The target is an acetyltransferase from Paenibacillaceae.

Target sequence: MNPLIIIGAGGQGREVAQCVQDINRIQDTWKLIGYVDDNEDIHGMKLNDIPVLGSLKWLTKEAIRDVYVVCAIGSSFVRRSTLDRIERTGLAPRYATIIHPTSVIAEDADISEGAIVCAHTIVSTNVKLDKHVIINYGASIGHDSTLRTCVTILPGARISGHVLLESGCDIGSNAVVIPMNTIGENTIVGAGAVVTRSLPPFCTAVGVPAKPIKYHNIIHNSR

Starting minibinder sequence: DELMEFLDSLSDEELERVKERNGRPPDLSEIARYAKAHLDVIRENGGDDPEDIENLRQFLYVNFGGDEDIVDRLMDFLKKELR

The two are predicted to dock like this:
């Protein structure tokens, strides 16, 4: 079995730990060593029998070789920032790809390292998932769609065919993106929204049809 | 290119006003990159939707500290690029 450390001990991290157990019930694949999380209040605790080993700094000091890591932080911005911190240390960890056994994935789908594909998901033909994408429970990704780095698809969201999600997008629970649309970098789509037209970067869009209601300063979000 | 030349032509006084209002100087190269991304979205949506044009204006407004004069001049330049 391959040693694995989960970065992030929040809800997403505990869901990934459960996903790892579900994978192992089919075939022994991962030896889950523990979590790392910067919240010092939980260091040394066990979350459902899985220890919180220390902070992200603990991970880099241990210089662990032949260990896989996966970043299980639901926020695209925080996940991106956390990964950048790891890369700045010069630590070159091996990033795990975590795919739940109940997901239905087309044979020709291209799924990059660090991706998390949760239970009851569909990844259709000619889909590309770039590094560190998270696809949460019950979501579907339509044919010929591309999800760039650190995109997060929240539970039940429906991404149609020929959709481009630029890096760092967050697509809210049960949102719908209609075919042939692009969602710009770091844009947040609200839960239940229906995206009927391409959306610009650095905004929050909500409603049916989805409309930007808030614009983000790139200095606050561009790292 | 032409957008960066326009942005580089902004005066030191203009940039200082933005810095005072936003707490830091504007990152002109990044603003240019994302303004171009806005233009791409506008074109994908048909090129003349008033709401898309307003979204671009609001993006510039936030990133230039609410300076209407800078934003107006940039919008005039960028609208010509859509044609």
């Amino acid at each position: 079995m391959n040693p694995l450390i989960i970065i992030g001990a929040g809800g997403q991290g505990r869901e990934v730990a459960q996903c790892v157990q579900d994978i192992n019930r089919i075939q022994d694949t991962w030896k889950l060593i523990g979590y790392v999380d910067d919240n010092e209040d939980i260091h040394g605790m066990k979350l459902n029998d899985i220890p919180v080993l220390g902070s992200l700094k603990w991970l880099t000091k241990e210089a662990i070789r032949d260990v896989y890591v996966v970043c299980a932080i639901g926020s695209s911005f925080v996940r991106r920032s956390t990964l950048d911190r790891i890369e700045r240390t010069g630590l070159a960890p091996r990033y795990a790809t975590i795919i739940h056994p109940t997901s239905v994935i087309a044979e020709d789908a291209d799924i990059s390292e660090g991706a998390i594909v949760c239970a009851h998901t569909i990844v259709s033909t000619n889909v590309k998932l770039d590094k560190h994408v998270i696809i949460n429970y019950g979501a579907s990704i339509g044919h010929d769609s591309t999800l760039r780095t650190c995109v997060t698809i929240l539970p039940g969201a429906r991404i149609s065919g020929h959709v481009l999600l630029e890096s760092g997008c967050d697509i809210g629970s049960n949102a719908v993106v209609i075919p042939m649309n692009t969602i710009g970098e770091n844009t947040i789509v609200g839960a239940g929204a229906v995206v009927t037209r391409s959306l610009p970067p650095f905004c929050t869009a909500v409603g049916v049809p989805a409309k930007p209601i808030k614009y983000h300063n790139i200095i606050h979000n561009s790292r | 290119d032409e957008l960066m030349e326009f942005l580089d032509s902004l005066s030191d006084e203009e940039l200082e006003r933005v810095k005072e209002r936003n707490g830091r100087p504007p990152d002109l190269s990044e603003i240019a990159r994302y303004a171009k991304a806005h233009l791409d979205v506008i074109r994908e949506n048909g090129g003349d939707d008033p709401e898309d044009i307003e979204n671009l204006r609001q993006f510039l407004y936030v990133n230039f500290g609410g300076d209407e004069d800078i934003v107006d001049r940039l919008m005039d330049f960028l609208k010509k690029e859509l044609r």

None of these binders was made or assayed; every structure and every effect on binding is a computed prediction.

## Mutant 1: R24I

The swap R24I was predicted to strengthen binding. In a binder loop, Arg24 had rested against the target's Ile219 and hydrogen bonded to His220. Isoleucine kept only the Ile219 contact, so the hydrogen bond was evidently dispensable. A compact nonpolar side chain may have suited Ile219 better, or removing a positive charge near the target's tail may have helped. This mutant became the parent, the design on which further swaps were made.

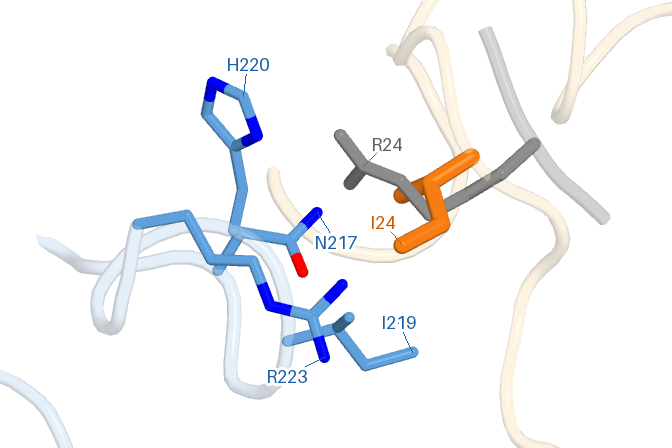
R24I near the target's Ile219 and His220, with the old side chain in gray, the new one in orange and target residues in blue. Here and below, any dashes link polar atoms that lie close in one sampled model; the discussion ignores those that don't recur across predictions.

## Mutant 2: N63E

With N63E, the modelled interaction got weaker. On the binder's fourth helix, Asn63 had touched the target's Asn217 and Ile218 and hydrogen bonded to the Ile218 backbone. Glutamate retained these contacts, but the neighboring binder residue Val62 lost touch with the target's Tyr215. A carboxylate is costly to strip of water, and it may have been ill suited to lying against uncharged residues. The parent was kept.

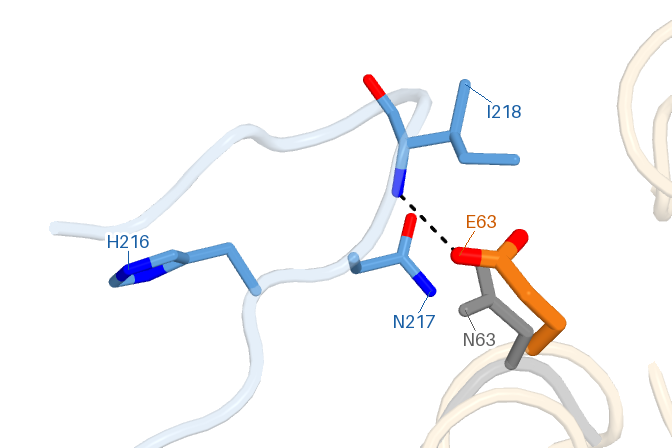
N63E beside the target's His216, Asn217 and Ile218.

## Mutant 3: E30D and F59Y

Together, E30D and F59Y had a negative predicted effect. Binder residue 30, on the third helix, only grazed the target's Ile218 as either acid. On the fourth helix, Phe59 had nestled against the target's Phe202 and Ile218, whereas tyrosine lost Phe202 and hardly reached Ile218. Its hydroxyl may have fitted poorly in this greasy patch, although neither swap was tried alone. Both were dropped.

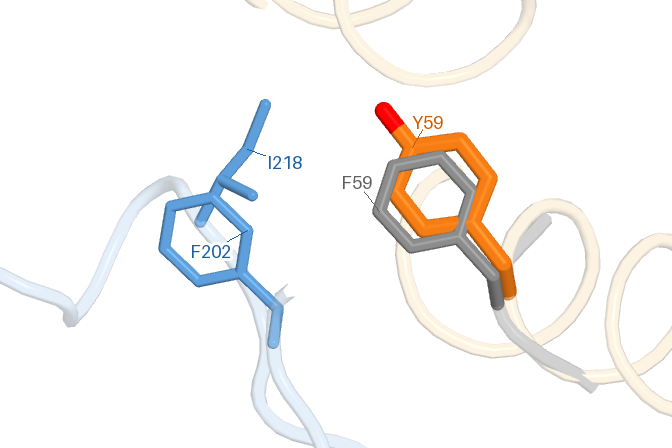
F59Y with the target's Phe202 and Ile218.

## Mutant 4: Y34R and Q58F

The mutant carrying Y34R and Q58F was predicted to bind far more weakly. In the parent, the binder's Tyr34 lay across the target's Glu185, Pro201, Phe202 and Ile218 and hydrogen bonded to Glu185, while its Gln58 leaned on the target's Tyr215. The mutant could not be placed reliably on the target. A charge on a largely nonpolar surface or a bulky ring beside Tyr215 could each have been responsible. The parent stayed.

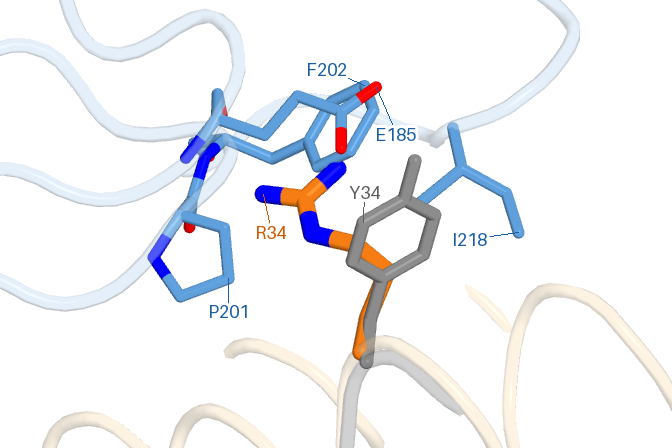
Y34R among the target's Glu185, Pro201, Phe202 and Ile218, with the mutant laid onto the parent's pose.

## Mutant 5: R33K and A37M

Combining R33K with A37M was predicted to weaken binding. On the binder's third helix, Arg33 had formed a salt bridge with the target's Glu185, and Ala37 had sat against Pro201. The mutant's binding position was too uncertain to read contacts from. Lysine keeps the charge but lacks arginine's forked hydrogen-bonding head, and methionine needs much more room than alanine, so either could have disturbed the fit. Neither was carried forward.

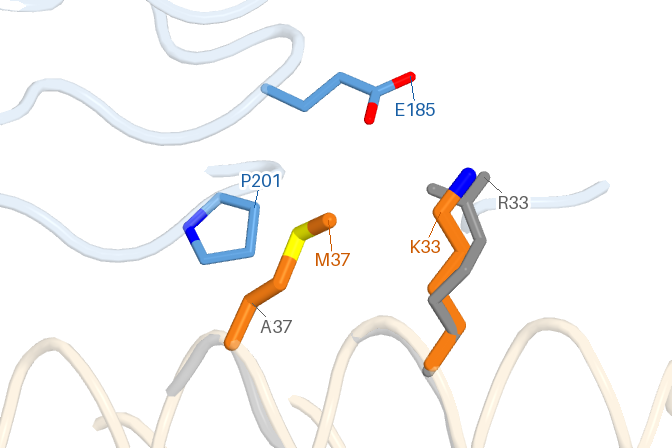
R33K and A37M with the target's Glu185 and Pro201.

## Mutant 6: H38I

H38I was predicted to be damaging. Like the histidine it replaced on the binder's third helix, isoleucine touched the target's Pro200 and Pro201. Its neighbors suffered, however: the binder's Ala37 parted from Pro201, and Val41 from Pro200. Flat rings stack well on proline, and a branched side chain may have held this stretch of helix away from the surface. The parent retained His38.

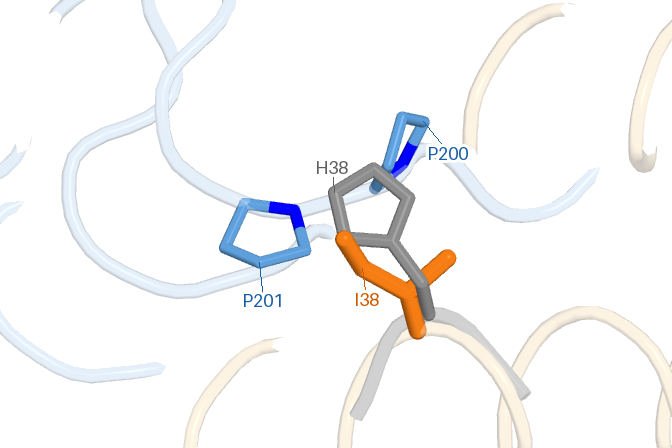
H38I against the target's Pro200 and Pro201.

## Mutant 7: V62R

After V62R, the modelled interaction got much weaker. Val62, on the binder's fourth helix, had fitted against the target's Tyr215, His216 and Asn217. With arginine there, no dependable binding arrangement emerged. A long, charged side chain probably could not be accommodated where a small nonpolar one had sat so close to the target. The swap was discarded.

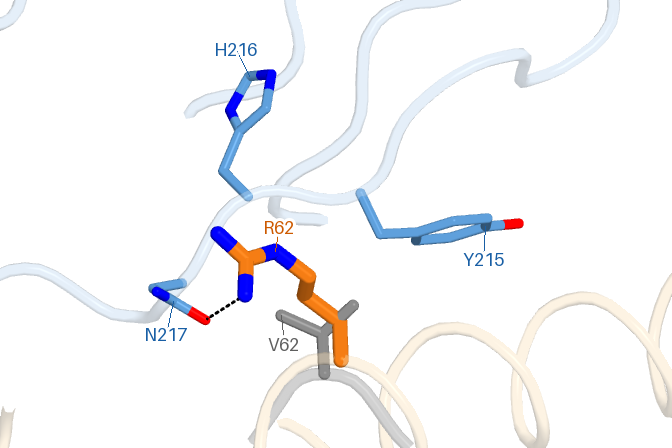
V62R next to the target's Tyr215, His216 and Asn217.

## Mutant 8: I24E and H38Y

Introducing I24E and H38Y together was predicted to be advantageous. Glu24 kept the binder loop in contact with the target's Ile219, so that contact did not require a nonpolar residue. Tyr38 still covered the target's Pro200 and Pro201 and added a hydrogen bond to the Pro201 backbone. Elsewhere, the binder's Asn63 traded its contact with the target's Asn217 for a hydrogen bond to the His216 backbone.

Tyrosine offered a plausible explanation, with a flat ring for the prolines and a hydroxyl for the main chain, but the gain could not be assigned to either swap alone. Both entered the new parent.

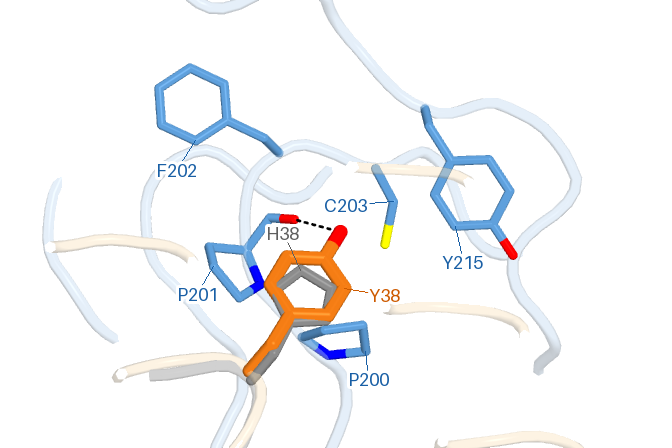
H38Y with the target's Pro200, Pro201, Phe202, Cys203 and Tyr215.

## Mutant 9: E44T

E44T was predicted to be tolerated, leaving binding about the same. From the binder's third helix, Glu44 had hydrogen bonded to the target's Thr182 and Ser198, while the shorter threonine only brushed Ser198. Those bonds apparently contributed little, as often happens when water can satisfy the same groups. The parent kept Glu44.

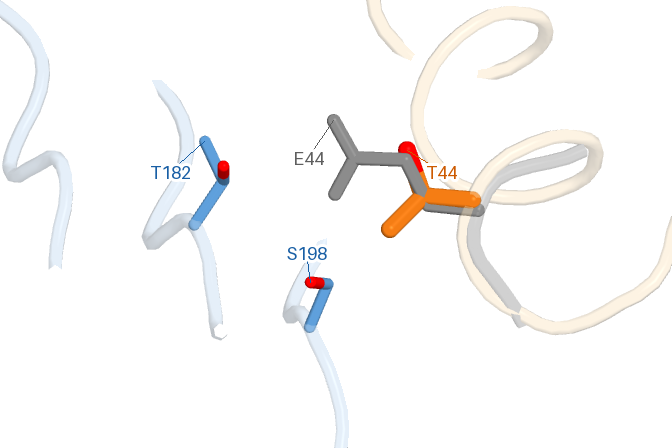
E44T near the target's Thr182 and Ser198.

## Mutant 10: A37P

The predicted effect of A37P was strongly negative. Proline still touched the target's Pro201, and the binder's Tyr38 gained a contact with the target's Tyr215. Farther along the helix, though, Val41 lost the target's Ser198 and Leu199, and Asn45 lost a backbone hydrogen bond to Arg197. Proline lacks the amide hydrogen that a helix depends on, so it probably distorted the third helix and displaced the following turns. Ala37 remained.

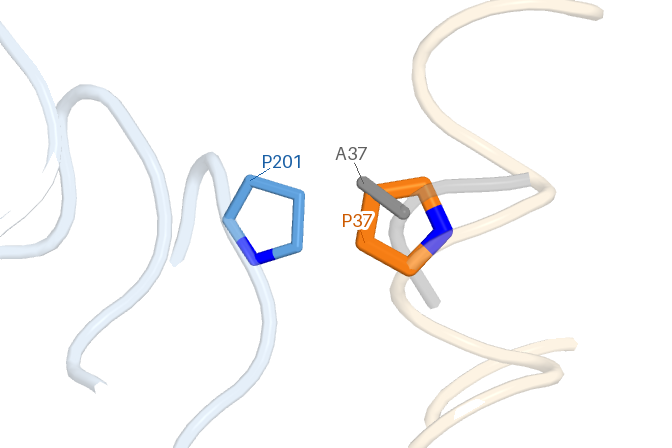
A37P facing the target's Pro201.

## Mutant 11: N63Q

The N63Q mutant was predicted to bind more tightly. Glutamine made the same contacts as the binder's asparagine, hydrogen bonding to the backbone of the target's His216 and Ile218 and lying against Ile218. The only addition was a distant contact between the binder's Glu44 and the target's Ser198, so the contacts did not readily explain the gain.

An extra methylene may have eased the hydrogen-bond geometry. Since the equally long glutamate had fared worse in an earlier parent, the neutral amide seemed to matter too. Gln63 was carried forward.

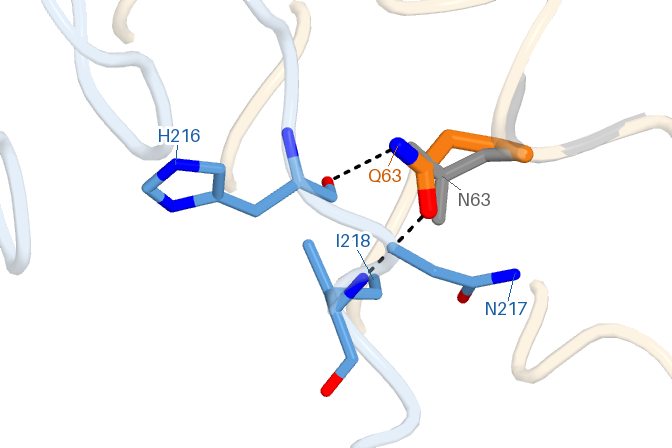
N63Q alongside the target's His216, Asn217 and Ile218.

## Mutant 12: N45H

With N45H, the modelled interaction got stronger. On the binder's third helix, histidine preserved the contact with the target's Arg197 and the hydrogen bond to the Ser198 backbone, but gave up a backbone hydrogen bond to Arg197. The binder's Val41 drew away from Ser198 and Leu199, and Glu44 sat less closely against Ser198, while the binder's Asn22 gained a backbone hydrogen bond to the target's His220.

These mixed changes gave no clear explanation, although a histidine ring may have offered Arg197 a better surface to lie against. This mutant became the parent.

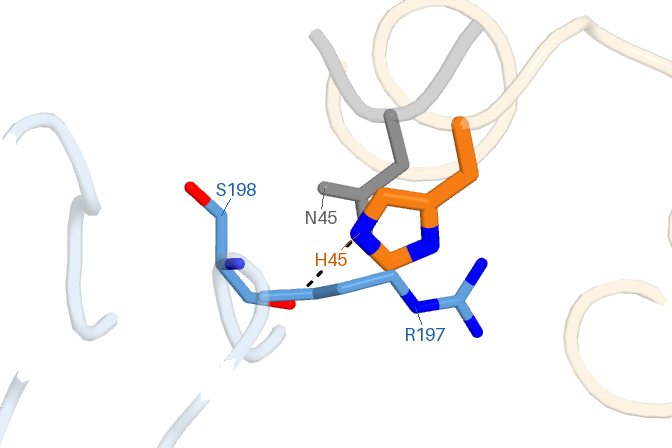
N45H with the target's Arg197 and Ser198.

## Mutant 13: E24T and H45E

Pairing E24T with H45E was predicted to weaken binding. The binder's Glu24 had by now reached both Ile219 and His220 of the target, but threonine touched only Ile219. Glu45 stayed against the target's Arg197, yet lost the hydrogen bond to the Ser198 backbone and formed no salt bridge in return. Either loss could have mattered, and a new contact between the binder's Tyr38 and the target's Tyr215 did not compensate. Both swaps were left behind.

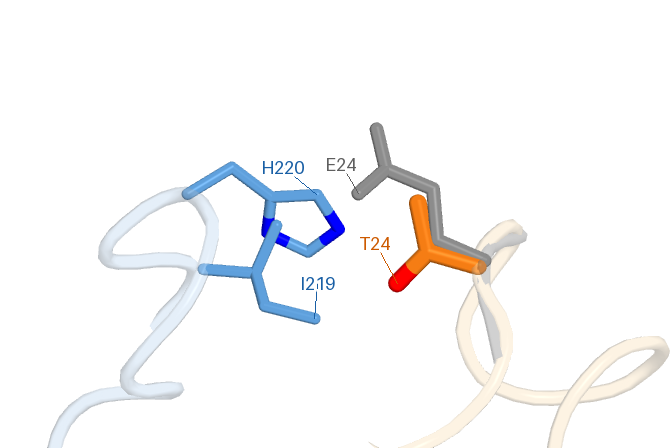
E24T beside the target's Ile219 and His220.

## Mutant 14: F59D

F59D was predicted to be severely damaging. The binder's Phe59 had pressed against the target's Phe202 and Ile218, and with aspartate in its place the complex could not be modelled with confidence. The swap removed a large nonpolar surface and put a charge into a hydrophobic patch. Together with the earlier mutant containing Tyr59, this suggested that the site disfavored polar groups. The parent was unchanged.

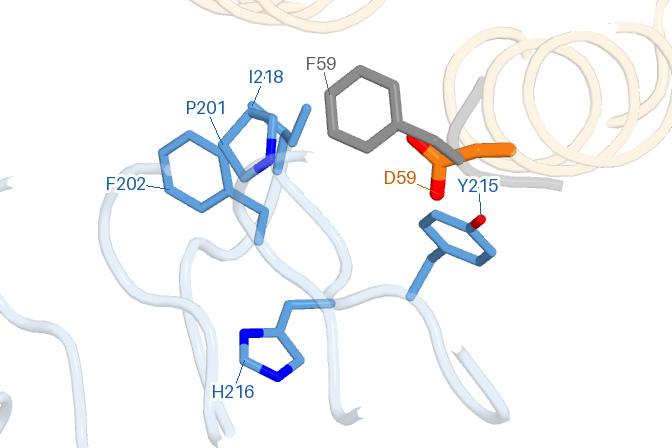
F59D among the target's Pro201, Phe202, Tyr215, His216 and Ile218.

## Mutant 15: Y34N

Y34N left predicted binding essentially unchanged. Asparagine still touched the target's Pro201, Phe202 and Ile218 but lost all contact with Glu185, including the hydrogen bond. The binder's Val62 gained a backbone hydrogen bond to the target's Asn217, while the binder's Glu30 came close to the like-charged Glu185. These changes may have offset one another, but the tyrosine ring appeared less important than its broad footprint suggested. The parent kept Tyr34.

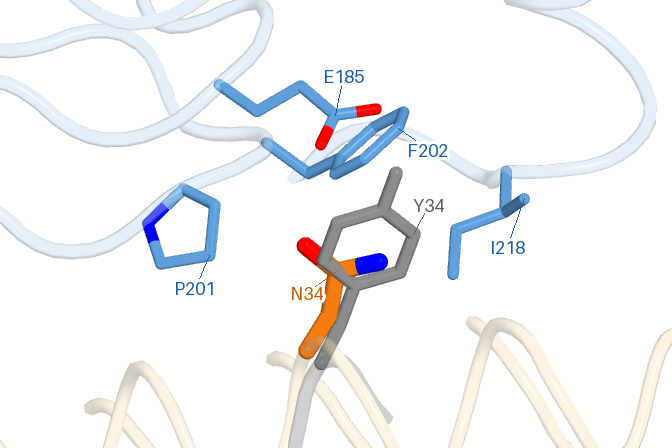
Y34N with the target's Glu185, Pro201, Phe202 and Ile218.

## Mutant 16: Y34M

For Y34M, the modelled interaction got neither stronger nor weaker to any real extent. Methionine covered the same target residues as the binder's tyrosine (Glu185, Pro201, Phe202 and Ile218) without hydrogen bonding to Glu185. As with asparagine, that bond seemed dispensable, and the position accepted quite different uncharged side chains. The swap was not adopted.

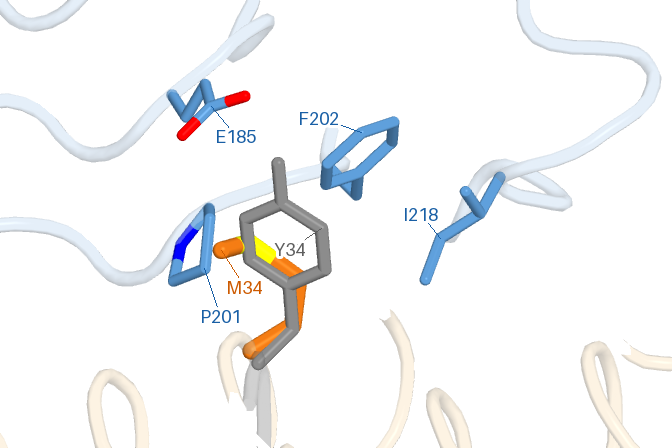
Y34M against the target's Glu185, Pro201, Phe202 and Ile218.

## Mutant 17: V41Y and E51Q

The mutant with V41Y and E51Q was predicted to bind much more weakly. On the binder's third helix, Val41 had touched the target's Pro200, whereas tyrosine lay against Ser198 instead. On the fourth helix, Gln51 lost glutamate's salt bridge with the target's Lys211 and found no lasting partner. The binder's Ala37 and Asn55 also separated from the target's Pro201 and Pro212, respectively. The bulky ring, the missing charge or both may have shifted the binder. The parent was retained.

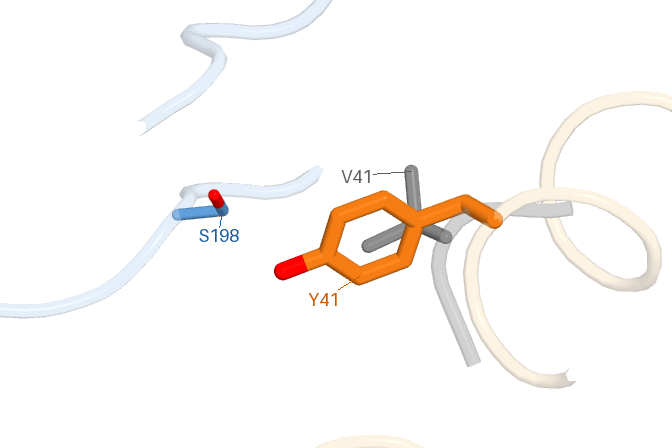
V41Y near the target's Ser198, with the parent laid onto the mutant's pose.

## What the predictions favor

The best design was mutant 12, which differed from the start by R24E, H38Y, N45H and N63Q. It was predicted to bind far more tightly than the starting binder, with a confidently modelled interface.

Final sequence: DELMEFLDSLSDEELERVKERNGEPPDLSEIARYAKAYLDVIREHGGDDPEDIENLRQFLYVQFGGDEDIVDRLMDFLKKELR

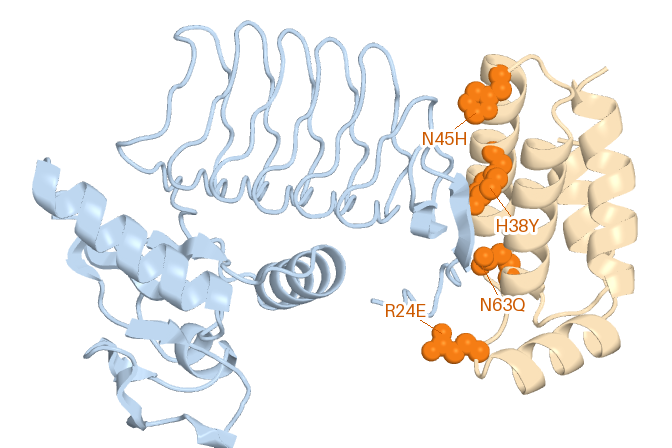
The final complex, with the target in pale blue, the binder in pale orange and the side chains that differ from the start as orange spheres.

The binder's third and fourth helices carried most of the interface. The predictions favored a nonpolar ring at binder position 59, against the target's Phe202 and Ile218, and a flat ring at 38, over Pro200 and Pro201. Small nonpolar residues suited the close approaches at binder positions 37 and 62, and probably 41. Position 34 was more forgiving, accepting tyrosine, methionine or asparagine.

Among polar contacts, the predictions favored glutamine at binder position 63, bonded to the target's backbone at His216 and Ile218, and histidine at 45, beside Arg197 and Ser198. At position 24, isoleucine outperformed arginine, and glutamate was carried forward as part of a pair. The hydrogen bonds from binder residues 34 and 44 appeared optional. Salt bridges joined the binder's Arg33 to the target's Glu185, Asp49 and Asp52 to Arg197, and Glu51 to Lys211, although none was probed in isolation.

The predictions argued against proline at binder position 37, branched isoleucine at 38, a negative charge at 59 or 63, and a long, charged side chain at 62. Paired swaps also cast doubt on arginine at 34, tyrosine at 59, and extra bulk at 37, 41 or 58.